User: The target is an aminoglycoside adenylyltransferase from the Patescibacteria group.

Target sequence: MTVNKYTRQLEDLALRIAKAAKESKKDYFIGGGLAIDFFYGQITRNHHDIDFHPILEDTVWWIEWFKSRGYKVTNRLDPKFPETWRVYNFEGEAIIDMWPLQQENGVLLINCEGKYVDAGRYWKETKLVDYKKVDIRIENPQRVLEQKTRHASQSQKYRRVDLHDFKLLGKEPK

Starting minibinder: SFETLVELFREFERNPGNFEFVRELYRRLKRQLPEDDDDDDEDDEEAFRNKRLLRKMTDEVKLFLYSNQ

The two are predicted to dock like this:
């Protein structure tokens, strides 16, 4: 499979996010399928967006960081998850889902309908990987696979890209 | 069909003042864009491109409706 230019744009932006976060001492991690590929060490399939998780108190800083580089940032307008944003490239494509998380004693929380609830993720479980000479912090790959399993139980079917990701990590879907 | 949604979106771009039409367009776009993700068709270049366009159209219509309440 040939990795398209759109996915290469996502790869490049993730590297720039990682560099900016390191320089500014901002905590974050990349989730989703890109985290799996970064853990594996190369882009293995096309992706639609970056799942980006900064710390909640840094939300405005990241919004301004993206805007200063010409990206458009808007609230997702999701009543279930009101503190979530999308970032658009110059072509108007939604390249980042930005879901900030509040850290409290190592547990990560998300605003769900006005209440901060357990996001099912833990800061200490994130991993720092060396990808193309850039240190990128990623969600724990096992947690990413668990999210895909939950999606499959709700939809009664594993997505093709999720089966790919299980195979890539030498795991069997349940 | 996807082509029908694209044509309706172009009509929205030309004539956004018919709010009832725009709300109906949003409902149709949401039905086509699954809540939990748009990742399933990544090995088909056309399907991949269509999902990106569908998300863009849905977001633009949603933002328009929100901004004009």
């Amino acid at each position: 499979m040939t990795v398209n230019k759109y996915t290469r744009q996502l790869e490049d932006l993730a590297l720039r996010i990682a560099k900016a976060a390191k320089e500014s001492k901002k905590d974050y991690f990349i989730g989703g399928g890109l985290a799996i590929d970064f853990f594996y060490g190369q882009i293995t399939r096309n992706h639609h967006d970056i799942d980006f998780h900064p710390i909640l108190e840094d939300t405005v800083w990241w919004i301004e960081w993206f805007k200063s580089r010409g990206y458009k940032v808007t609230n997702r307008l999701d009543p279930k998850f009101p503190e979530t944003w999308r970032v658009y490239n110059f072509e108007g494509e939604a390249i980042i889902d930005m879901w900030p998380l509040q850290q409290e004693n190592g547990v990560l929380l998300i605003n769900c309908e006005g209440k901060y609830v357990d996001a099912g993720r833990y800061w200490k479980e994130t991993k720092l990987v060396d990808y193309k000479k850039v240190d990128i912090r990623i969600e724990n790959p096992q947690r990413v696979l668990e999210q895909k399993t939950r999606h499959a139980s709700q939809s009664q079917k594993y997505r093709r890209v999720d089966l790919h990701d299980f195979k890539l990590l030498g795991k069997e879907p349940k | 069909s996807f082509e029908t949604l694209v044509e309706l979106f172009r009509e929205f771009e030309r004539n956004p003042g018919n709010f009832e039409f725009v709300r109906e367009l949003y409902r149709r776009l949401k039905r086509q864009l699954p809540e939990d993700d748009d990742d399933d068709d990544e090995d088909d270049e056309e399907a991949f491109r269509n999902k990106r366009l569908l998300r863009k159209m849905t977001d633009e219509v949603k933002l328009f409706l929100y901004s004009n309440q």

Model: All structures and binding effects discussed here are computed, and none is measured.

User: The first variant changes the binder's third helix: F to S at position 48 and R to N at position 52. F48 rests against the target's Y6, N46, H47 and H48, while R52 touches Y6 and forms a salt bridge with E93. Is affinity predicted to be enhanced over the starting design, our initial parent?

Model: No, predicted affinity is diminished, and the variant has no reliable placement on the target. Losing an aromatic ring and a charge pair probably removes important support, though their effects cannot be separated.

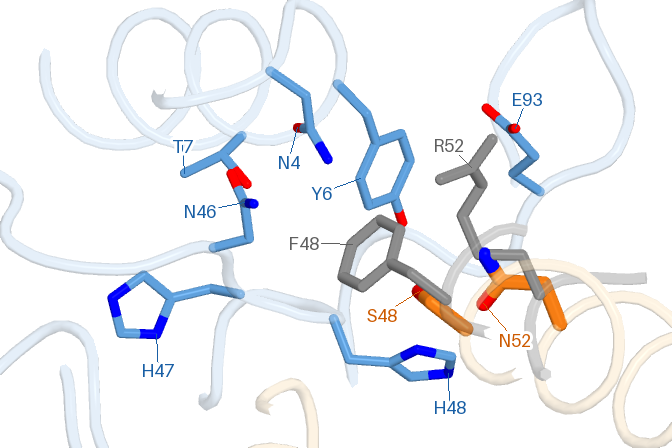
F to S at position 48 and R to N at position 52 near the target's Y6, H48 and E93, with old side chains gray, new ones orange and target residues blue. The close-ups each come from a single predicted structure, whose polar contacts are dashed; only those that persist from model to model count as bonds in the text.

User: Next come D to N at position 36, R to E at position 52 and K to R at position 56. D36 has no lasting contact, R52 pairs with the target's E93, and K56 hydrogen-bonds to the E91 backbone and touches G92. Do these bring stronger predicted binding?

Model: No, modelled binding weakens, and the pose becomes uncertain. An acid at position 52 could repel the target's E93, but the other edits may contribute.

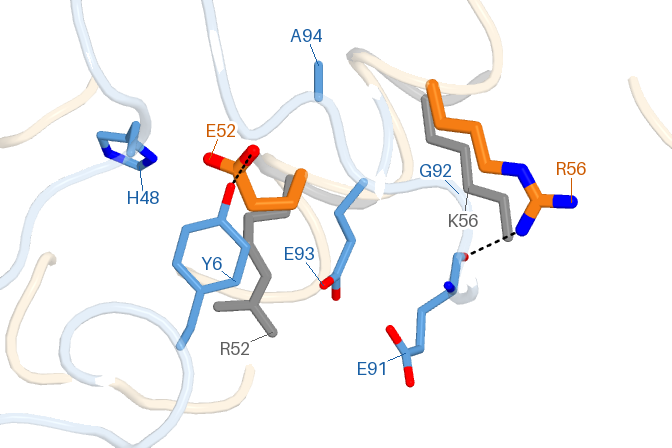
R to E at position 52 and K to R at position 56, with the target's Y6 and E91 to A94.

User: Consider K to F at position 62, in the third helix. K62 hydrogen-bonds to the backbone of the target's R76 and L77 and leans on L77. Does the edit favour or disfavour predicted binding?

Model: It favours predicted binding, and this variant becomes the parent. F62 gives up the hydrogen bonds but still lies against the target's L77, which probably suits a hydrophobic ring better than a charged group. Elsewhere, the binder's E42 and D43 gain contacts with the target's N46 and M1, respectively.

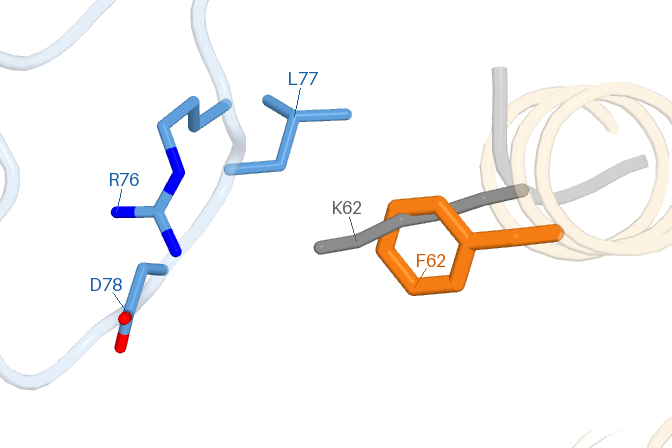
K to F at position 62, beside the target's R76, L77 and D78.

User: Now take D to W at position 37 and Y to F at position 66. D37, in the second helix, grazes the target's R159, and Y66 sits against L77. Is computed affinity enhanced?

Model: No, it is greatly diminished, with no dependable pose. The bulky tryptophan may be hard to accommodate, or the tyrosine hydroxyl may matter, but the earlier contacts do not explain so large a loss.

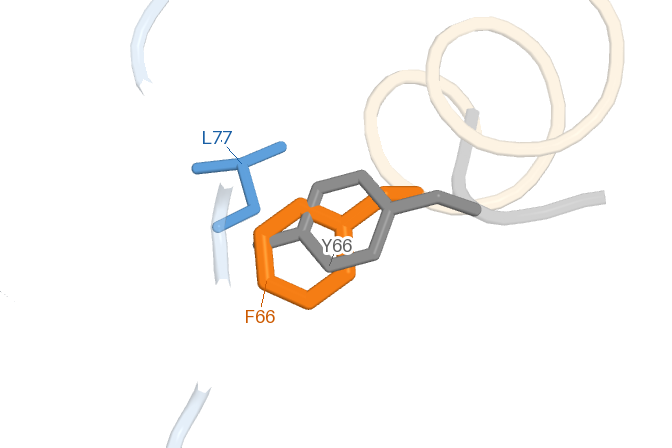
Y to F at position 66, beside the target's L77.

User: What about E to V at position 42 with R to N at position 49? E42, in the binder's loop, hydrogen-bonds to the target's N46 and H48 and touches V161. R49 has no regular partner. Is stronger binding expected?

Model: Yes, stronger binding is predicted, and both edits carry forward. V42 settles against the target's M1 and R45, while N49 stays out of contact. A small hydrophobic side chain may suit the methionine and the arginine's carbon chain, although neither edit is assessed alone.

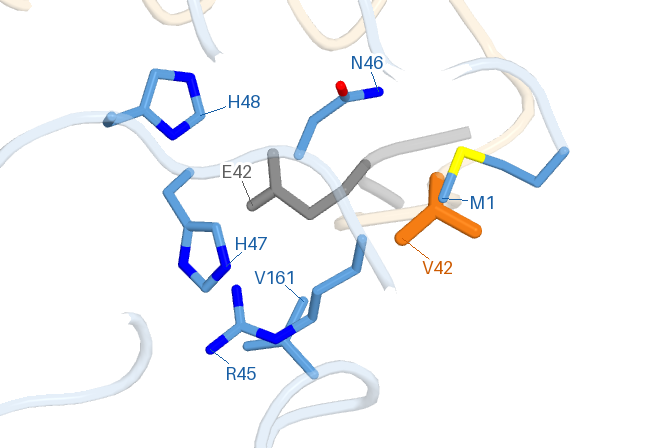
E to V at position 42, with the target's M1, R45, N46, H48 and V161.

User: Take D to E at position 37, where the aspartate only brushes the target's R159. Is this favourable or unfavourable in the prediction?

Model: Neither: predicted binding is about the same, so the parent stays. The longer acid reaches the target's H151 and forms a hydrogen bond. Such a bond may add little when both partners could bond to water instead.

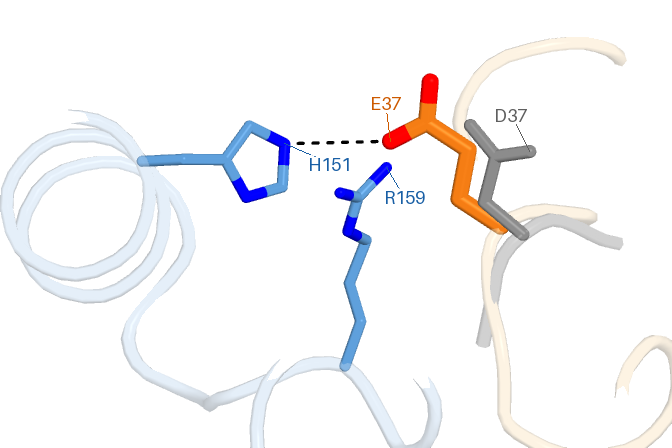
D to E at position 37, with the target's H151 and R159.

User: In the third helix, L63 makes only glancing contact with the target's L77 and Y88. Does L to Y at position 63 enhance predicted affinity?

Model: Yes, it is enhanced, making this the new parent. Y63 lies against the target's L77 and hydrogen-bonds to T74 and the backbone of N75. Tyrosine seems to suit this mixed surface, offering a ring for the leucine and a hydroxyl for the polar groups beyond it.

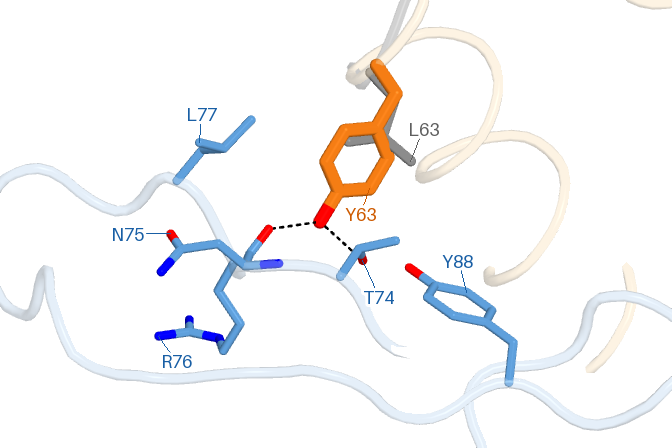
L to Y at position 63, with the target's T74, N75, L77 and Y88.

User: D38, in the second helix, lightly touches the target's R159 and R160. Does D to T at position 38 strengthen modelled binding?

Model: No, modelled binding roughly matches the parent, which is kept. T38 rests on the target's K157. That contact may offset the lost negative charge, or this position may contribute little here.

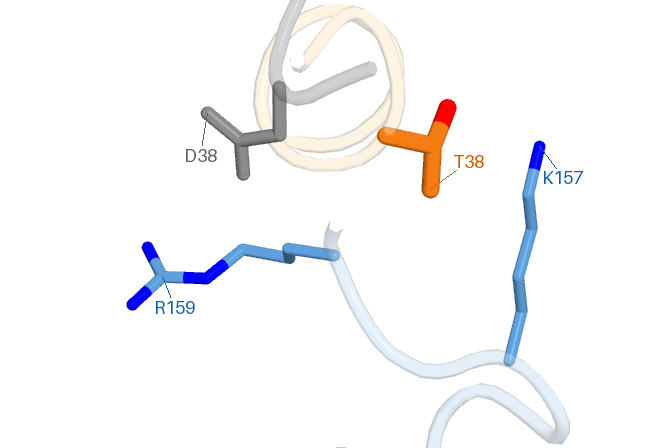
D to T at position 38, with the target's K157 and R159.

User: D to E at position 37 comes up again, on a parent that now has Y63 and whose D37 makes no persistent contact. Does it favour or disfavour computed binding?

Model: It does neither, and the parent is unchanged. E37 also finds no partner, so exchanging these acids probably matters little. The binder's D59 stops packing against the target's Y88, without an evident predicted cost.

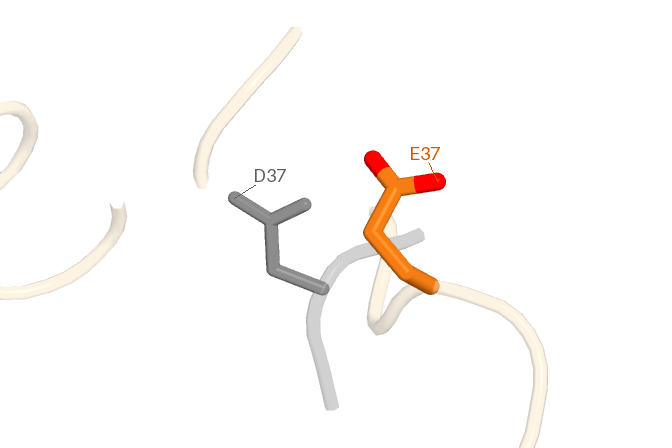
D to E at position 37, with no target residue near enough to be drawn.

User: Consider D to Q at position 41 and D to Q at position 59. The loop residue D41 skims the target's R160. D59, in the third helix, forms a salt bridge with R86 and both touches and hydrogen-bonds to Y88. Is predicted affinity enhanced?

Model: No, it falls sharply. Q41 lies against the target's R160, and Q59 touches Y88 and A94, bonding to the A94 backbone. The salt bridge to R86 and hydrogen bond to Y88 are gone. Their loss is a plausible cause, though both edits remove a negative charge near an arginine.

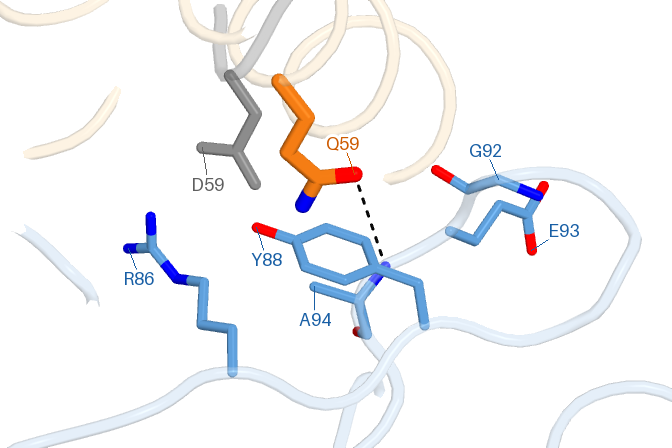
D to Q at position 59, with the target's R86, Y88 and A94.

User: Next are F to L at position 48 and K to R at position 56. F48 nestles among the target's N4, Y6, N46, H47 and H48, with a backbone hydrogen bond to H48. K56 contacts E91 and G92. Does stronger binding result in the model?

Model: No, predicted binding is much weaker, and no trustworthy pose emerges. Leucine keeps the hydrophobicity but may not replace a flat ring among aromatic neighbours. However, R56 also appears in an earlier weakened variant and could share responsibility.

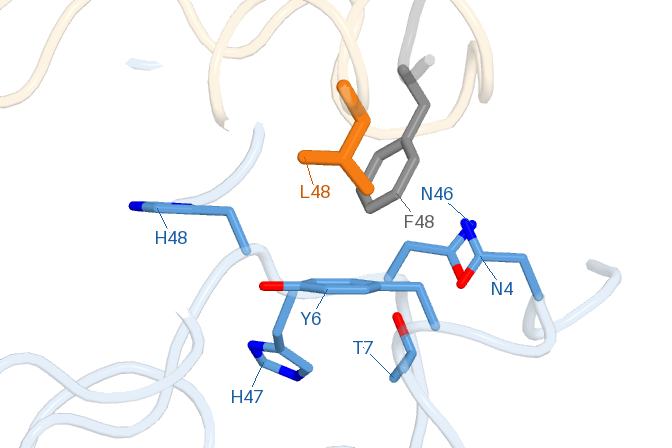
F to L at position 48, with the target's N4, Y6, N46, H47 and H48.

User: Another variant has K to L at position 51, F to Y at position 62 and Y to T at position 66. K51 lies against the target's H48, and F62 and Y66 both rest on L77. Is that expected to favour or disfavour binding?

Model: It strongly disfavours predicted binding. All the new side chains keep those partners, and Y62 adds a hydrogen bond to the target's L77 backbone, while the binder's F48 loses its backbone bond to H48. Threonine may cover L77 less well than a ring, but these contacts do not clearly account for the drop.

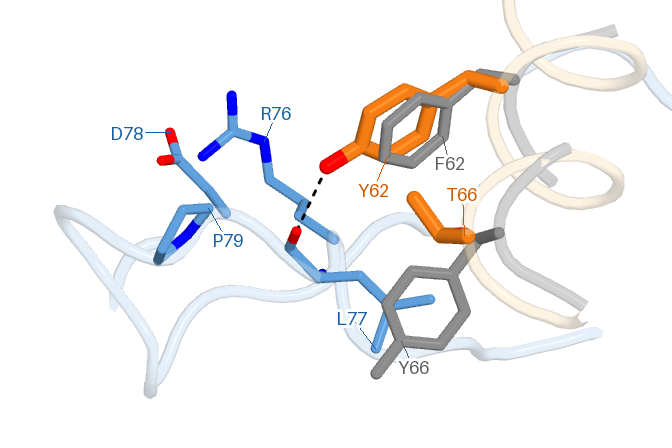
F to Y at position 62 and Y to T at position 66, with the target's R76 to P79.

User: Now take D to Q at position 41, F to P at position 48 and Y to R at position 63. D41 grazes the target's R160, F48 sits by Y6 and H48, and Y63 engages T74, N75 and L77. Is modelled affinity enhanced?

Model: No, it is greatly diminished, and the binder's placement is unresolved. Both aromatic contacts are sacrificed, and proline, lacking a backbone NH, may also distort the helix. No single edit can be blamed.

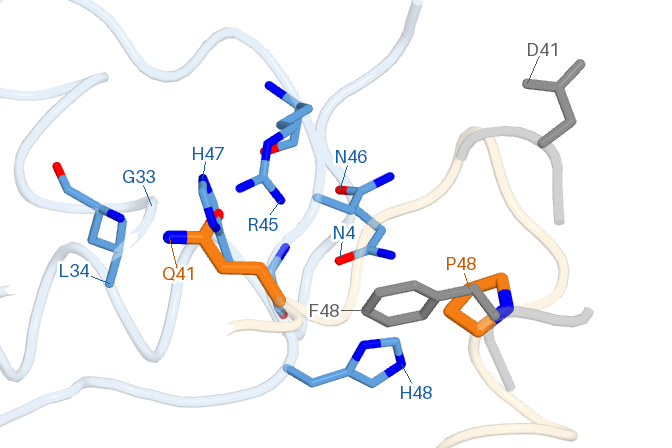
F to P at position 48 and D to Q at position 41, overlaid on the parent's pose, with the target's N4 and R45 to H48.

User: What of D to I at position 36 and D to E at position 40? D36 has no stable contact, and D40, in the loop, just reaches the target's R160. Do they bring stronger predicted binding?

Model: Yes, computed binding strengthens, and both edits enter the parent. E40 hydrogen-bonds to the target's H48, while I36 remains out of contact. The binder's D41 now packs against R160, although F48 loses its backbone bond and K51 nears the like-charged R159. Glutamate's extra reach may help, but its contribution is not isolated.

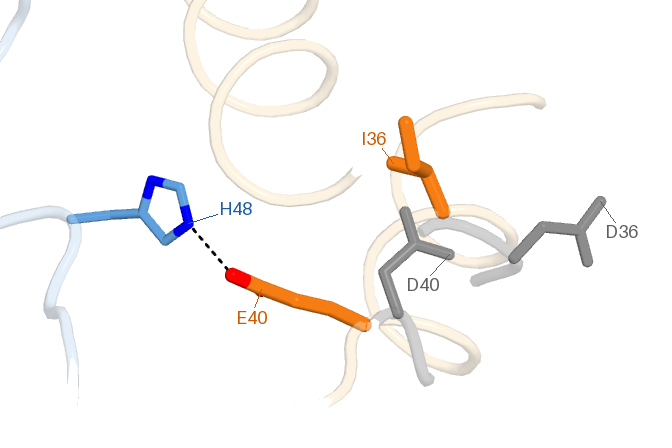
D to E at position 40 and D to I at position 36, with the target's H48.

User: In the third helix, K51 touches the target's H48 and sits near the positive R159. Does K to I at position 51 favour or disfavour predicted binding?

Model: It does neither, so the parent stands. I51 keeps the H48 contact and removes the like-charge pairing. The binder's D38 gains contacts with the target's H151 and R159, while its R55 loses a hydrogen bond to the H48 backbone. These changes may cancel out.

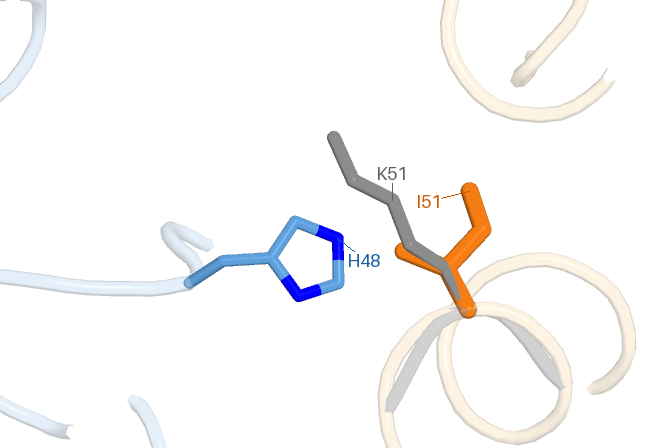
K to I at position 51, beside the target's H48.

User: With the same lysine against the target's H48 and near R159, does K to Y at position 51 enhance computed affinity?

Model: No, computed affinity is diminished. Y51 still touches H48, so the contacts offer no clear explanation. Since lysine and isoleucine fare alike, a broad, rigid ring may simply fit less comfortably.

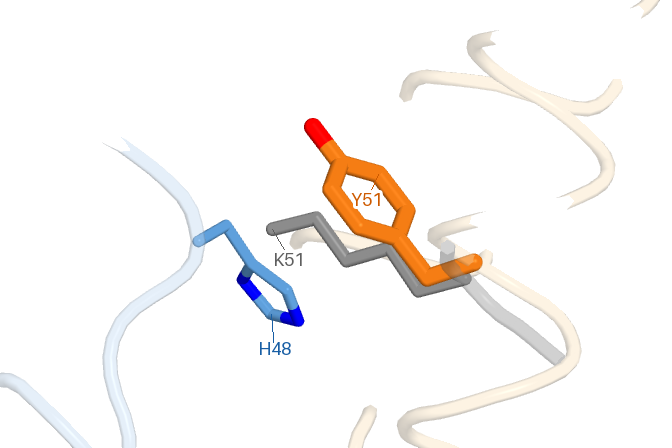
K to Y at position 51, beside the target's H48.

User: Y63 hydrogen-bonds to the target's T74 and N75 and lies on L77. Does Y to D at position 63 produce stronger predicted binding?

Model: No, predicted binding weakens. D63 loses those contacts and only brushes the target's K72, while the binder's D38 picks up K157. Aspartate seems too short and polar to replace tyrosine, consistent with the earlier gain over leucine.

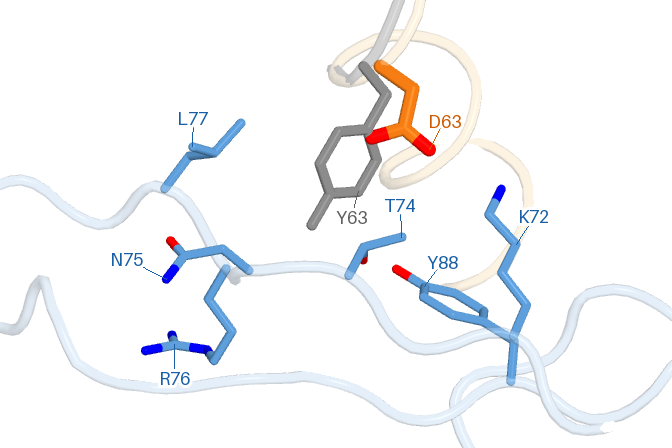
Y to D at position 63, with the target's K72, T74, N75 and L77.

User: Consider E to A at position 20, D to E at position 37 and K to I at position 51. E20, in the second helix, has no regular target contact. D37 now rests on the target's R159, and K51 touches H48 near R159. Is the combination expected to favour or disfavour binding?

Model: It favours predicted binding, and all three edits are kept. A20 and E37 make no lasting contacts, and I51 stays against the target's H48. The binder's D38 gains H151 and R159, and F48 gains N4. The edits at positions 37 and 51 each made little difference alone, so the gain may come from alanine, which suits helices, or from the combination. The contacts cannot settle which.

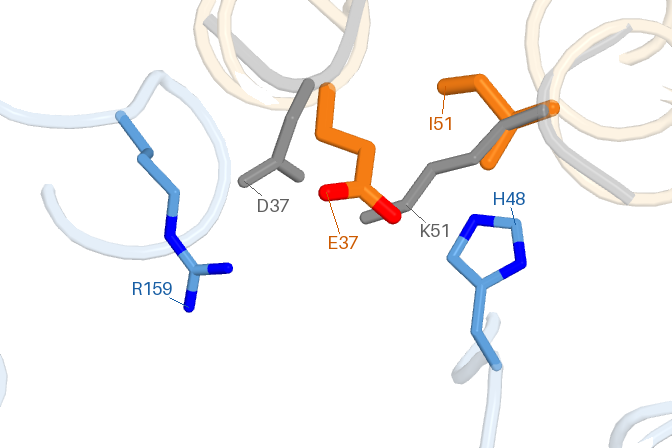
K to I at position 51 and D to E at position 37, with the target's H48 and R159.

User: Which design is best overall?

Model: That last variant, which has a confidently modelled interface and is predicted to bind far better than the starting design.

Final sequence: SFETLVELFREFERNPGNFAFVRELYRRLKRQLPEIEDDEDVDDEEAFNNIRLLRKMTDEVFYFLYSNQ

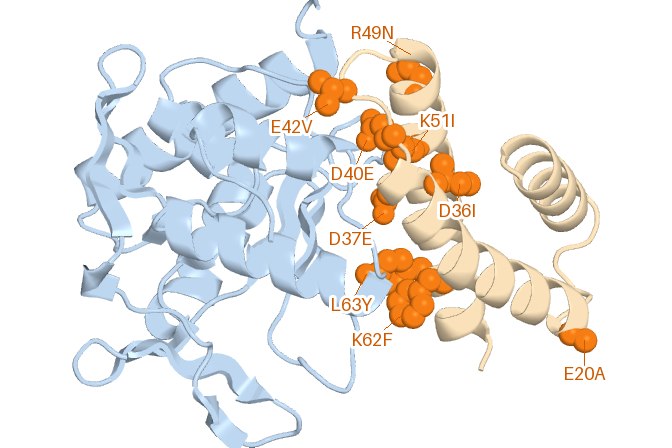
The final complex, with the target pale blue, the binder pale orange and side chains that differ from the start as orange spheres.

User: What does this target want from a binder?

Model: The predictions favour a helix with aromatic contacts at two sites and charged residues between them. At one site, the binder's F48 sits among the target's Y6, H47 and H48. At the other, F62, Y63 and Y66 surround the target's L77, with Y63 also bonding to T74 and N75. Single edits support F62 and Y63 most directly.

Between these sites, the modelled interface pairs the binder's R52, R55 and D59 with the target's E93, D49 and R86, respectively, and K56 bonds to the E91 backbone. Before this helix, the favoured design has an acidic stretch, with D38, D39 and D41 facing the target's K157, R159 and R160 and with E40 reaching H48. The small hydrophobic V42 lies by the target's M1. Position 37 accepts either acid, and position 51 accepts lysine or isoleucine.

The predictions argue against tyrosine at position 51 and aspartate at position 63. They also discourage replacing F48, R52, K56, D59 or Y66, although that evidence comes only from combined edits. An added hydrogen bond does not by itself ensure better predicted binding.